Designing an antibody against Silvanigrella heme oxygenase

Target, heme oxygenase from Silvanigrella: MNPEINKLDLSEKISLLLKSATSQLHDEVEQINIMSKSKPTIDNYIDYLKVLFKIFIPLEQKLLNYSEWKQNNFNFNLTKRVQHLIMDIHNLNVNKNEIIFSTNLPNIDSFEKALGIYYVLEGSSLGGQFLFKKMLLNYSDQLENKLNYLYGFGKETFKEWKIFIDNINNYAEINSAKKIDILNSALETFECFIYEFNEVKK

Starting antibody Fv, numbered sequentially along each chain: VH: EVQLVESGGGLVQPGGSLRLSCAASGFLSGGPYMHWVRQAPGKGLEWVAYIDPVLDETYYADSVKGRFTISADTSKNTAYLQMNSLRAEDTAVYYCARGQFGFFGSSTRAHYWGQGTLVTVSS VL: DIQMTQSPSSLSASVGDRVTITCRASQSIGTALAWYQQKPGKAPKLLIYSASFLASGVPSRFSGSRSGTDFTLTISSLQPEDFATYYCQQTFLGKITFGQGTKVEIK

This is the structural model for those sequences.
Amino acid sequence: MNPEINKLDLSEKISLLLKSATSQLHDEVEQINIMSKSKPTIDNYIDYLKVLFKIFIPLEQKLLNYSEWKQNNFNFNLTKRVQHLIMDIHNLNVNKNEIIFSTNLPNIDSFEKALGIYYVLEGSSLGGQFLFKKMLLNYSDQLENKLNYLYGFGKETFKEWKIFIDNINNYAEINSAKKIDILNSALETFECFIYEFNEVKK
Amino acid sequence: EVQLVESGGGLVQPGGSLRLSCAASGFLSGGPYMHWVRQAPGKGLEWVAYIDPVLDETYYADSVKGRFTISADTSKNTAYLQMNSLRAEDTAVYYCARGQFGFFGSSTRAHYWGQGTLVTVSS
Amino acid sequence: DIQMTQSPSSLSASVGDRVTITCRASQSIGTALAWYQQKPGKAPKLLIYSASFLASGVPSRFSGSRSGTDFTLTISSLQPEDFATYYCQQTFLGKITFGQGTKVEIK
């Protein structure tokens, strides 16, 4: 069992377990994330979007195929996020055909693993409105219609997050084995982001 | 660019109540955890409570559980600490603190701090 | 509950000295540890997060390290503005516990 998971009380809600298990990798991503600077450049923003493209595009394609999203009343929001990301890449004149997908993607062979991946991908967008405002204040004319991913769902962003968290808590309540797979896939997805943020700096 | 302003401290008798407020500026509604940390005169820091304002999930130190209630109004970017059944040992400067927004939302570490508000519980 | 044992409780040092403060967790917390500096009459200031990462704007003379459940804050060459009280904090599992503090005084 992953050391981050060994110290957890698996009787607890999956949302608290996810928060606890991923907190260290979250801090590591924050340390290395190029957009964490006080004034990120437009080139920093382009590199950030390339990292997202390398991870979100292939994972969204795989996650979309699970019928369990509808069966368990989850809203599947990644398709819209991918559409926004592609739009931003295009509007920044970045050739998306030159962006090679990550070779470090988490393994996905169950809906539980899809849930753990989704937690990280959706969670990665929660800071978007803050970053949106920061980039708009610094570069307004240059980034008009190029911040669609960061804007996300506007006012609905946190409502959608709460809906997801309520649903994953309901889904995982009855089985500790479901919790372990969700937790492991979330950790693997964070590790993928850490790898790709380190690579984009080279 | 983040500023936290505490209010609501003062003198109160044992058994009384106070409500502290922490208004934040520079954030959008929703976002990072909000904390209350206290420091008794001449003593160290003691964490009191935190809230996840998006999920409305609350956590308390054992010393205040059942007596204190943390809450948030995300539309006003403000956290509150309702303190009931106050005791002399609750006398302290009460700080609010808040995490920083990042790539994956907010962290639980206390990056931004207010200047504190004094609560004195005395007969 | 997780207890944080911080040592020493105080120390006296001269400008230029290397200063080491330790914090021990009663159980494993991974790297979920932060260090804060507090000057009299002021709010605490975050120095180190995740055991070893410098917070923005913190001078490079500050460093943090971990060995198992033992955590260390080091000031490589003490400066006049570094005379303060230092606290460790653990944030594991949504519980937050501070150490008792270490007062660094001028000799």
């Amino acid at each position: 069992m992953n050391p981050e998971i060994n110290k957890l009380d698996l009787s607890e809600k999956i949302s608290l377990l996810l928060k606890s298990a991923t907190s260290q990798l979250h801090d590591e991503v924050e340390q290395i994330n190029i957009m964490s600077k006080s004034k990120p450049t437009i080139d920093n923003y382009i590199d950030y979007l390339k990292v997202l493209f390398k991870i979100f595009i292939p994972l969204e394609q795989k996650l979309l195929n699970y019928s369990e999203w509808k069966q368990n009343n989850f809203n599947f929001n990644l398709t819209k996020r991918v559409q926004h990301l592609i739009m931003d890449i295009h509007n920044l004149n970045v050739n998306k055909n030159e962006i090679i997908f990550s070779t470090n993607l988490p393994n996905i062979d169950s809906f539980e693993k899809a849930l753990g991946i989704y937690y990280v991908l959706e969670g990665s967008s929660l800071g978007g409105q803050f970053l949106f405002k920061k980039m708009l204040l610094n570069y307004s004319d240059q980034l008009e219609n190029k911040l669609n991913y960061l804007y996300g769902f506007g006012k609905e962003t946190f409502k959608e997050w709460k809906i997801f968290i309520d649903n994953i808590n309901n889904y995982a309540e009855i089985n500790s084995a479901k919790k372990i797979d969700i937790l492991n896939s979330a950790l693997e997805t964070f590790e993928c982001f850490i790898y790709e943020f380190n690579e984009v700096k080279k | 660019e983040v500023q936290l302003v505490e209010s609501g401290g003062g003198l109160v008798q044992p058994g009384g109540s106070l409500r502290l407020s922490c208004a934040a500026s520079g954030f959008l509604s929703g976002g990072p955890y909000m904390h209350w940390v206290r420091q008794a005169p001449g003593k160290g820091l003691e964490w009191v409570a935190y809230i996840d304002p998006v999920l409305d999930e609350t956590y308390y130190a054992d010393s205040v559980k059942g007596r204190f209630t943390i809450s948030a109004d995300t539309s006003k970017n403000t956290a509150y600490l309702q303190m009931n059944s106050l005791r002399a040992e609750d006398t302290a400067v009460y700080y609010c603190a808040r995490g920083q927004f990042g790539f994956f939302g907010s962290s639980t570490r206390a990056h931004y701090w207010g200047q504190g508000t004094l609560v004195t519980v005395s007969s | 509950d997780i207890q944080m044992t911080q040592s020493p409780s105080s120390l006296s040092a001269s400008v230029g000295d290397r200063v080491t403060i330790t914090c021990r967790a009663s159980q494993s917390i991974g790297t979920a540890l932060a260090w804060y500096q507090q000057k009299p009459g002021k709010a605490p200031k975050l120095l180190i997060y995740s055991a070893s990462f410098l917070a923005s704007g913190v001078p490079s003379r500050f460093s943090g390290s971990r060995s198992g459940t033992d955590f260390t804050l080091t000031i490589s060459s003490l400066q006049p503005e570094d005379f303060a009280t230092y606290y460790c904090q653990q944030t594991f599992l949504g519980k937050i516990t501070f150490g008792q503090g270490t007062k660094v005084e001028i000799k």

All structures and binding effects here are computational predictions, with no experimental measurements behind them.

How does heavy G31Y + heavy F104L + light S50L compare with the starting design?

Prediction: This candidate is predicted to impair binding greatly and is dropped. Heavy Tyr31 gains contact with target Phe158, but leucine at heavy 104, in CDR-H3, loses target Val120 and Phe193, which the larger ring reached. Light Leu50 cannot keep serine's hydrogen bond to target Asp27. Either loss could contribute.

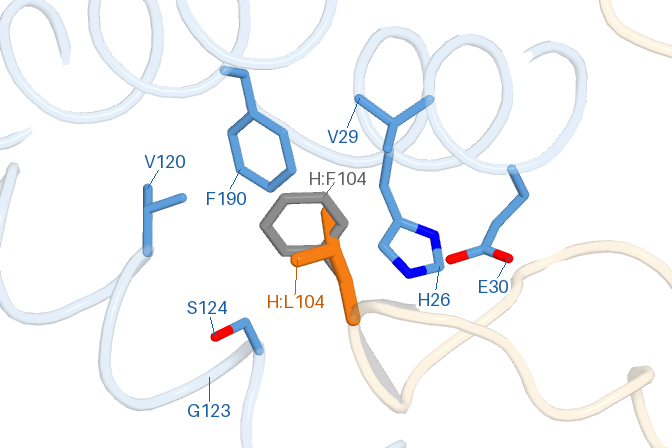
Heavy F104L near target His26, Val120 and Phe190, with the old side chain gray, the new one orange and target residues blue. Each close-up shows one of several predicted models, with close polar atoms joined by dashes; only those that persist from model to model count as bonds in the text.

What does heavy Y33D + heavy L55I do to the starting design?

Prediction: The pair is predicted to strengthen binding and becomes the best design so far. In CDR-H1, heavy Asp33 replaces tyrosine's hydrogen bond to target Lys19 with a salt bridge, and heavy Tyr50 now hydrogen bonds to that lysine. Heavy Ile55 touches target Lys162 and Ile165 as leucine did. Charge pairing is the likelier explanation, though the mutations are not separated.

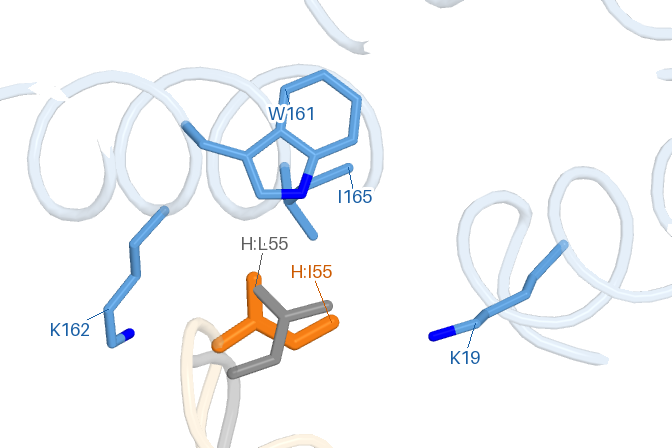
Heavy L55I beside target Trp161, Lys162 and Ile165.

Building on that design, what follows from heavy G105S + heavy S106L + light L93T?

Prediction: The calculation strongly disfavors this candidate. The two CDR-H3 positions only graze the target before mutation and gain nothing. In CDR-L3, light Leu93 rests against target Leu16 and Lys19, whereas the shorter, polar threonine makes no lasting contact. That lost packing may account for part of the decline.

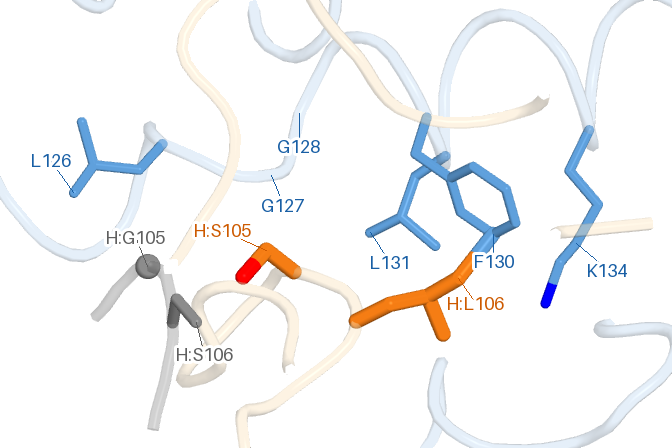
Heavy G105S + heavy S106L near target Leu126, Gly127 and Phe130, with the old binder laid onto the new pose.

How does heavy S29W + light I29Y + light S50K fare?

Prediction: It is predicted to weaken binding sharply. Heavy Trp29 spreads across target Gln129, Tyr151 and Phe158, and light Lys50 forms a salt bridge with target Asp27. However, light 29 loses its backbone hydrogen bond to target Lys7, and the antibody shifts. The bulkier residues may gain their contacts at the expense of the overall fit.

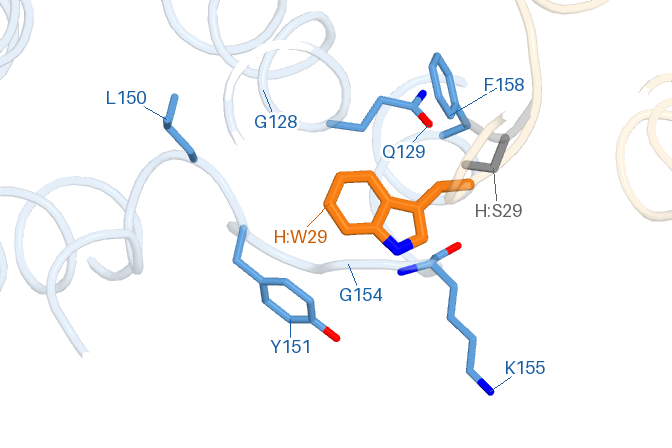
Heavy S29W among target Gln129, Tyr151, Lys155 and Phe158.

What is the effect of heavy F101M + light G30L?

Prediction: The pair is predicted to be tolerated, with no clear gain, and is not kept. Heavy Met101 retains target Phe130 but loses the ring's contact with Phe158. Light Leu30, in CDR-L1, reaches target Glu4 and Leu8, which glycine did not. The pose moves, and gains and losses may cancel.

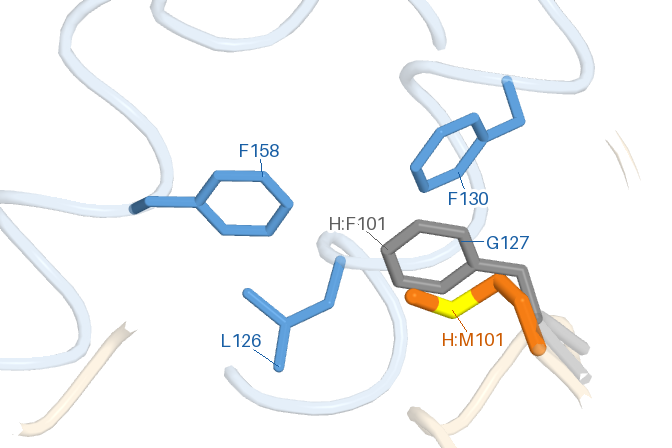
Heavy F101M beside target Phe130 and Phe158.

What happens with heavy Y50F + light S50H?

Prediction: These mutations are predicted to be very damaging. Removing the hydroxyl of heavy Tyr50 removes its hydrogen bond to target Lys19. Light His50 still bonds to target Asp27 and adds the Ser23 backbone, but the pose shifts and heavy Phe103 leaves target Val29, Tyr48 and Leu52. Both the missing hydroxyl and the displacement are plausible costs.

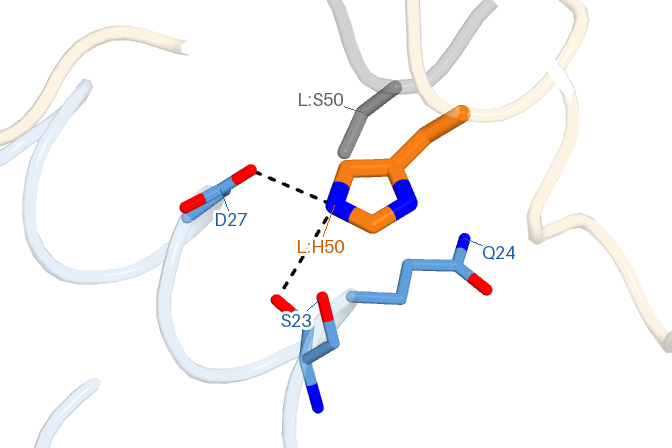
Light S50H beside target Ser23, Gln24 and Asp27.

How does the design respond to heavy S29L + heavy I55M + heavy R109L?

Prediction: Binding is predicted to weaken greatly. Heavy Leu29 only brushes target Phe158, as serine did, and heavy Met55 keeps target Ile165 but loses Lys162. Uncharged leucine cannot replace the salt bridge from heavy Arg109, in CDR-H3, to target Asp27, which is probably the main loss.

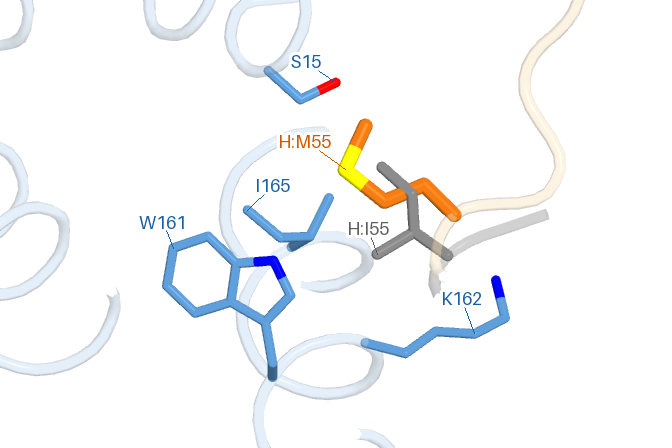
Heavy I55M near target Trp161, Lys162 and Ile165.

What does heavy D52E + heavy V54Q do in CDR-H2?

Prediction: The pair is heavily disfavored by the calculation. Heavy Glu52 preserves the salt bridge to target Lys19, but polar heavy Gln54 gives up valine's packing against target Phe158 and Trp161. Heavy Phe103 also loses hydrophobic neighbors. The aromatic patch seems to suit a compact nonpolar residue, although the longer acid may also disturb the fit.

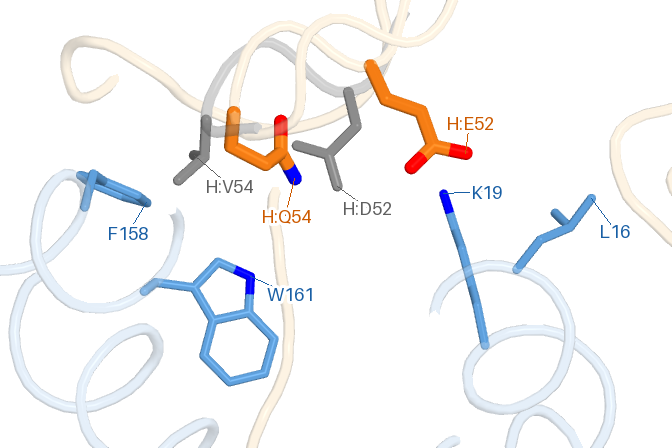
Heavy V54Q + heavy D52E near target Lys19, Phe158 and Trp161.

How does heavy F104L + light S50M compare with the best design so far?

Prediction: It is predicted to impair binding severely. Heavy Leu104 retains the ring's contacts here, so they do not explain the result. Neighboring heavy Phe103 does lose target Tyr48 and Leu52, suggesting a less well seated loop. Light Met50 lies against target Asp27 and Glu28 without serine's hydrogen bond.

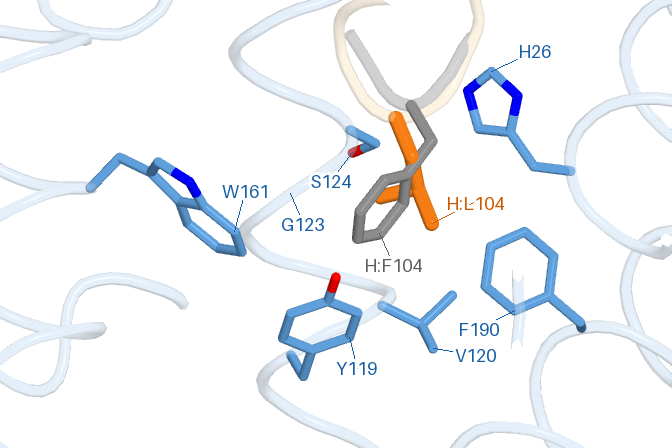
Heavy F104L among target His26, Val120, Ser124 and Phe190.

What is expected of heavy S106V + light S50N?

Prediction: This candidate is predicted to be tolerated, though it does not replace the best design so far. Heavy 106 stays at the fringe of target Lys19. Light Asn50 touches target Asp27 without the hydrogen bond, so that bond appears dispensable. Modest size may matter more at this CDR-L2 position.

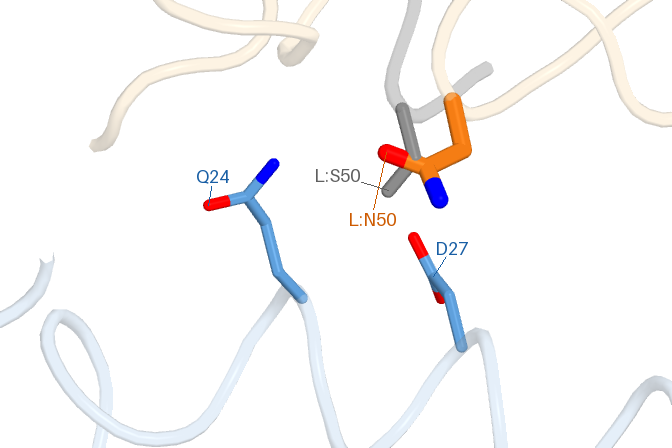
Light S50N beside target Gln24 and Asp27.

What comes of heavy I55D + heavy F103L + light F53H?

Prediction: The combination is predicted to be highly damaging. Heavy Leu103 keeps target Tyr48 but no longer reaches Phe193 or Phe197. Light His53 loses phenylalanine's packing along target Asp27, Glu28 and Gln31, and heavy Asp55 puts a charge against nonpolar target Ile165. Any of these could outweigh the new salt bridge from heavy Asp56 to target Lys162.

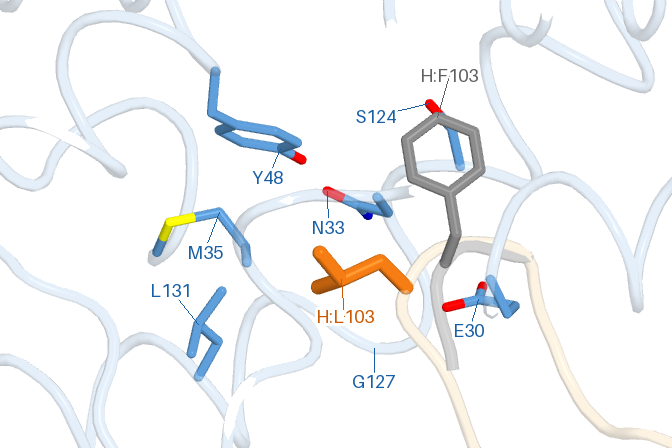
Heavy F103L near target Glu30, Tyr48 and Leu131.

What results from heavy D56E + heavy F103M?

Prediction: The pair is predicted to improve binding and is carried forward. Heavy Glu56 reaches target Lys162, where the shorter aspartate had no steady partner. Heavy Met103 loses target Val29 and Leu52 but holds Tyr48, Phe193 and Phe197, and adds a backbone hydrogen bond to Gly127. A long, flexible side chain may reach these aromatics while letting the loop settle, though heavy Glu56 could share the credit.

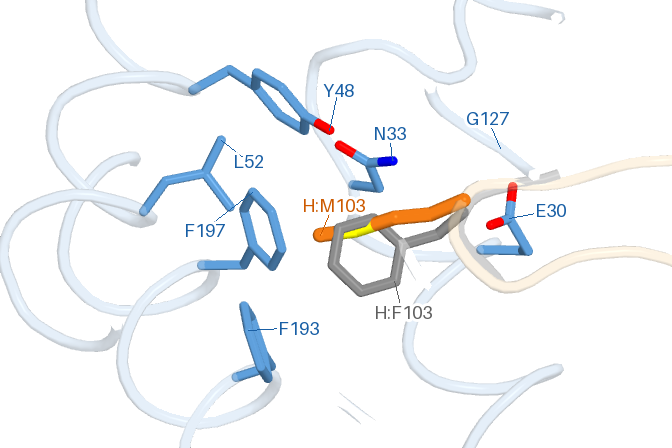
Heavy F103M among target Tyr48, Gly127, Phe193 and Phe197.

With those mutations in place, what does heavy L28D + light G30L + light A32N do?

Prediction: This candidate is predicted to be advantageous and becomes the best design so far. Light Leu30 packs against target Glu4, Leu8 and Ala21, while light Asn32 hydrogen bonds to the target Ser20 backbone, where alanine had no stable contact. Light Arg66 gains a salt bridge to target Glu4. Heavy Asp28 keeps target Phe130 but loses Lys133 and Lys134. The broader light chain grip may explain the gain, although light G30L brought no net benefit with its earlier partner.

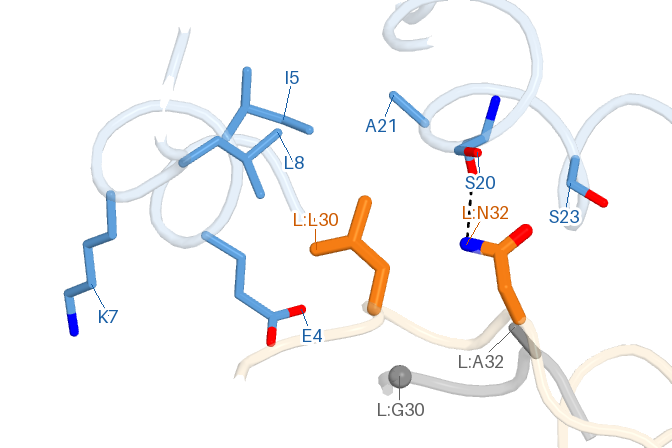
Light G30L + light A32N near target Glu4, Leu8, Ser20 and Ala21.

How does heavy Y59V + heavy G102Q affect the updated design?

Prediction: Binding is predicted to stay about the same, and the pair is set aside. Heavy Gln102 reaches target His26 and Glu30 from CDR-H3, while the shorter heavy Val59 loses tyrosine's contact with target Leu16. One may offset the other.

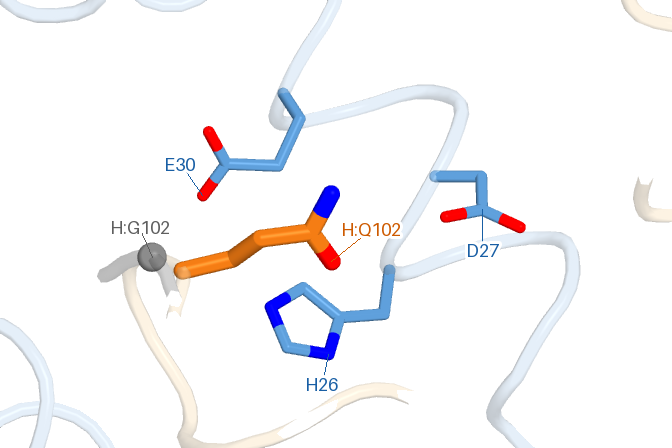
Heavy G102Q beside target His26, Asp27 and Glu30.

What about heavy S29Y + heavy G105R?

Prediction: The calculation is essentially neutral, so neither mutation is kept. Heavy Tyr29 settles against target Gln129 and Phe158, and heavy Arg105 hydrogen bonds to target Thr22, His26, Tyr119 and the Lys19 backbone. Meanwhile heavy Met103 loses its bond to target Gly127. The loop has room for arginine, apparently at some cost to existing contacts.

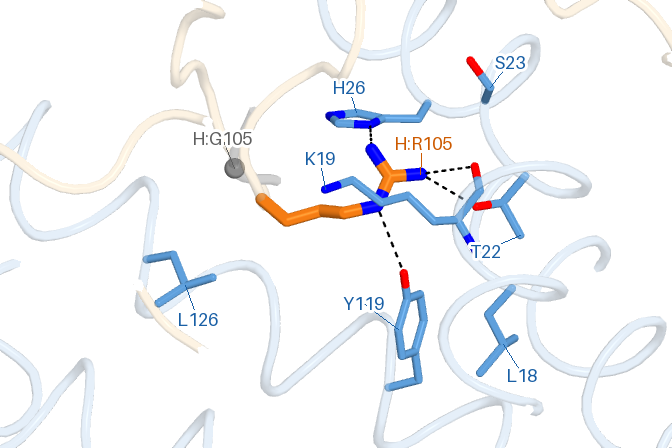
Heavy G105R among target Lys19, Thr22, His26 and Tyr119.

How does heavy F104L + light T91V fare?

Prediction: The pair is predicted to weaken binding. Light 91 only grazes target Ser20 with either residue. Heavy Leu104 keeps target Val29, Ser124 and Phe190 but loses His26, Val120, Gly123 and Phe193. Every candidate with this leucine has declined, suggesting that the ring fills the pocket better, though the mutation is never tested alone.

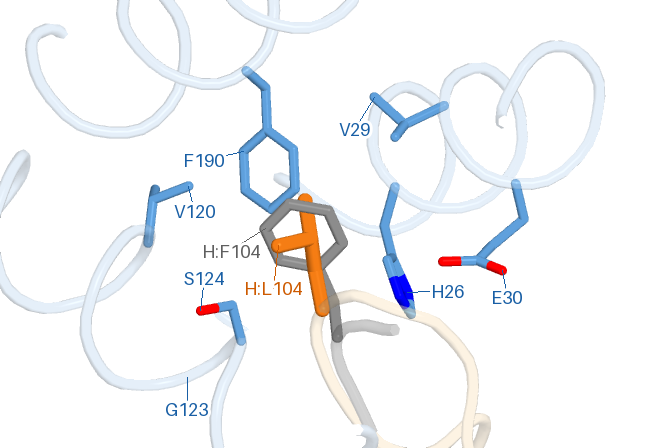
Heavy F104L near target His26, Val29, Val120 and Phe190.

What follows from heavy I55L + heavy F104K + light N32Q?

Prediction: The calculation disfavors it by a wide margin. Heavy Leu55 and light Gln32 preserve their predecessors' contacts and add target Lys162 and Ser23, respectively. Heavy Lys104 hydrogen bonds to target Tyr119 but abandons Val29, Val120, Phe190 and Phe193, and heavy Asp52 loses its salt bridge to target Lys19. A charged side chain probably suits this largely hydrophobic pocket poorly.

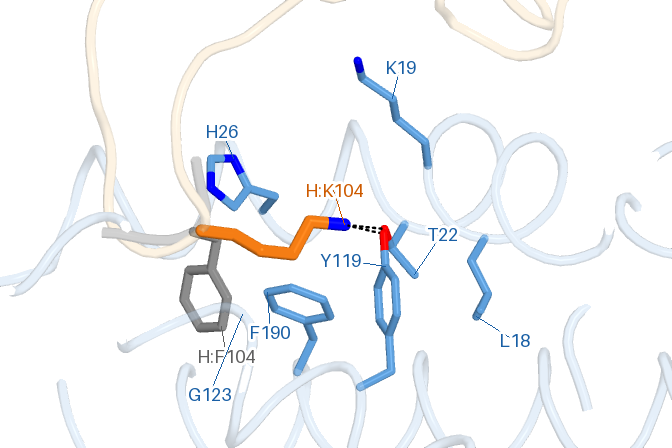
Heavy F104K near target His26, Tyr119 and Phe190.

The best design overall carries heavy L28D + Y33D + L55I + D56E + F103M and light G30L + A32N. It is predicted to bind far better than the start, with a confidently modelled interface.

Final sequence: VH: EVQLVESGGGLVQPGGSLRLSCAASGFDSGGPDMHWVRQAPGKGLEWVAYIDPVIEETYYADSVKGRFTISADTSKNTAYLQMNSLRAEDTAVYYCARGQFGMFGSSTRAHYWGQGTLVTVSS VL: DIQMTQSPSSLSASVGDRVTITCRASQSILTNLAWYQQKPGKAPKLLIYSASFLASGVPSRFSGSRSGTDFTLTISSLQPEDFATYYCQQTFLGKITFGQGTKVEIK

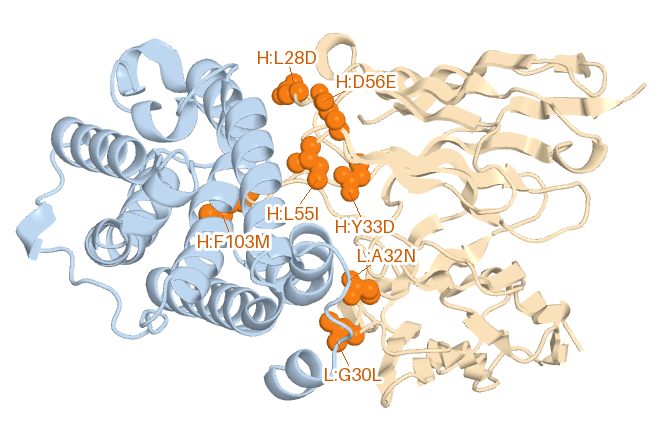
The final complex, with the target pale blue, the binder pale orange and side chains that differ from the start as orange spheres.

The predictions favor a hydrophobic CDR-H3 tip, with phenylalanine at heavy 104 against target Val120, Phe190 and Phe193, and methionine at heavy 103 reaching target Tyr48 and Phe197. Around target Lys19 they favor aspartates at heavy 33 and 52 and the hydroxyl of heavy Tyr50, while target Asp27 pairs with heavy Arg109. Compact nonpolar residues suit heavy 54 and 55, and glutamate at heavy 56 reaches target Lys162. On the light chain, the favored design has leucines at 30 and 93, a hydrogen bond donor at 32, a small polar residue at 50 and phenylalanine at 53.

Since mutations always come in groups, these preferences are inferences. The calculations argue against leucine at heavy 103 or 104, lysine at heavy 104, bulk at light 50, and polar replacements at heavy 54 or light 93. They also give little reason to add contacts that disturb those already in place.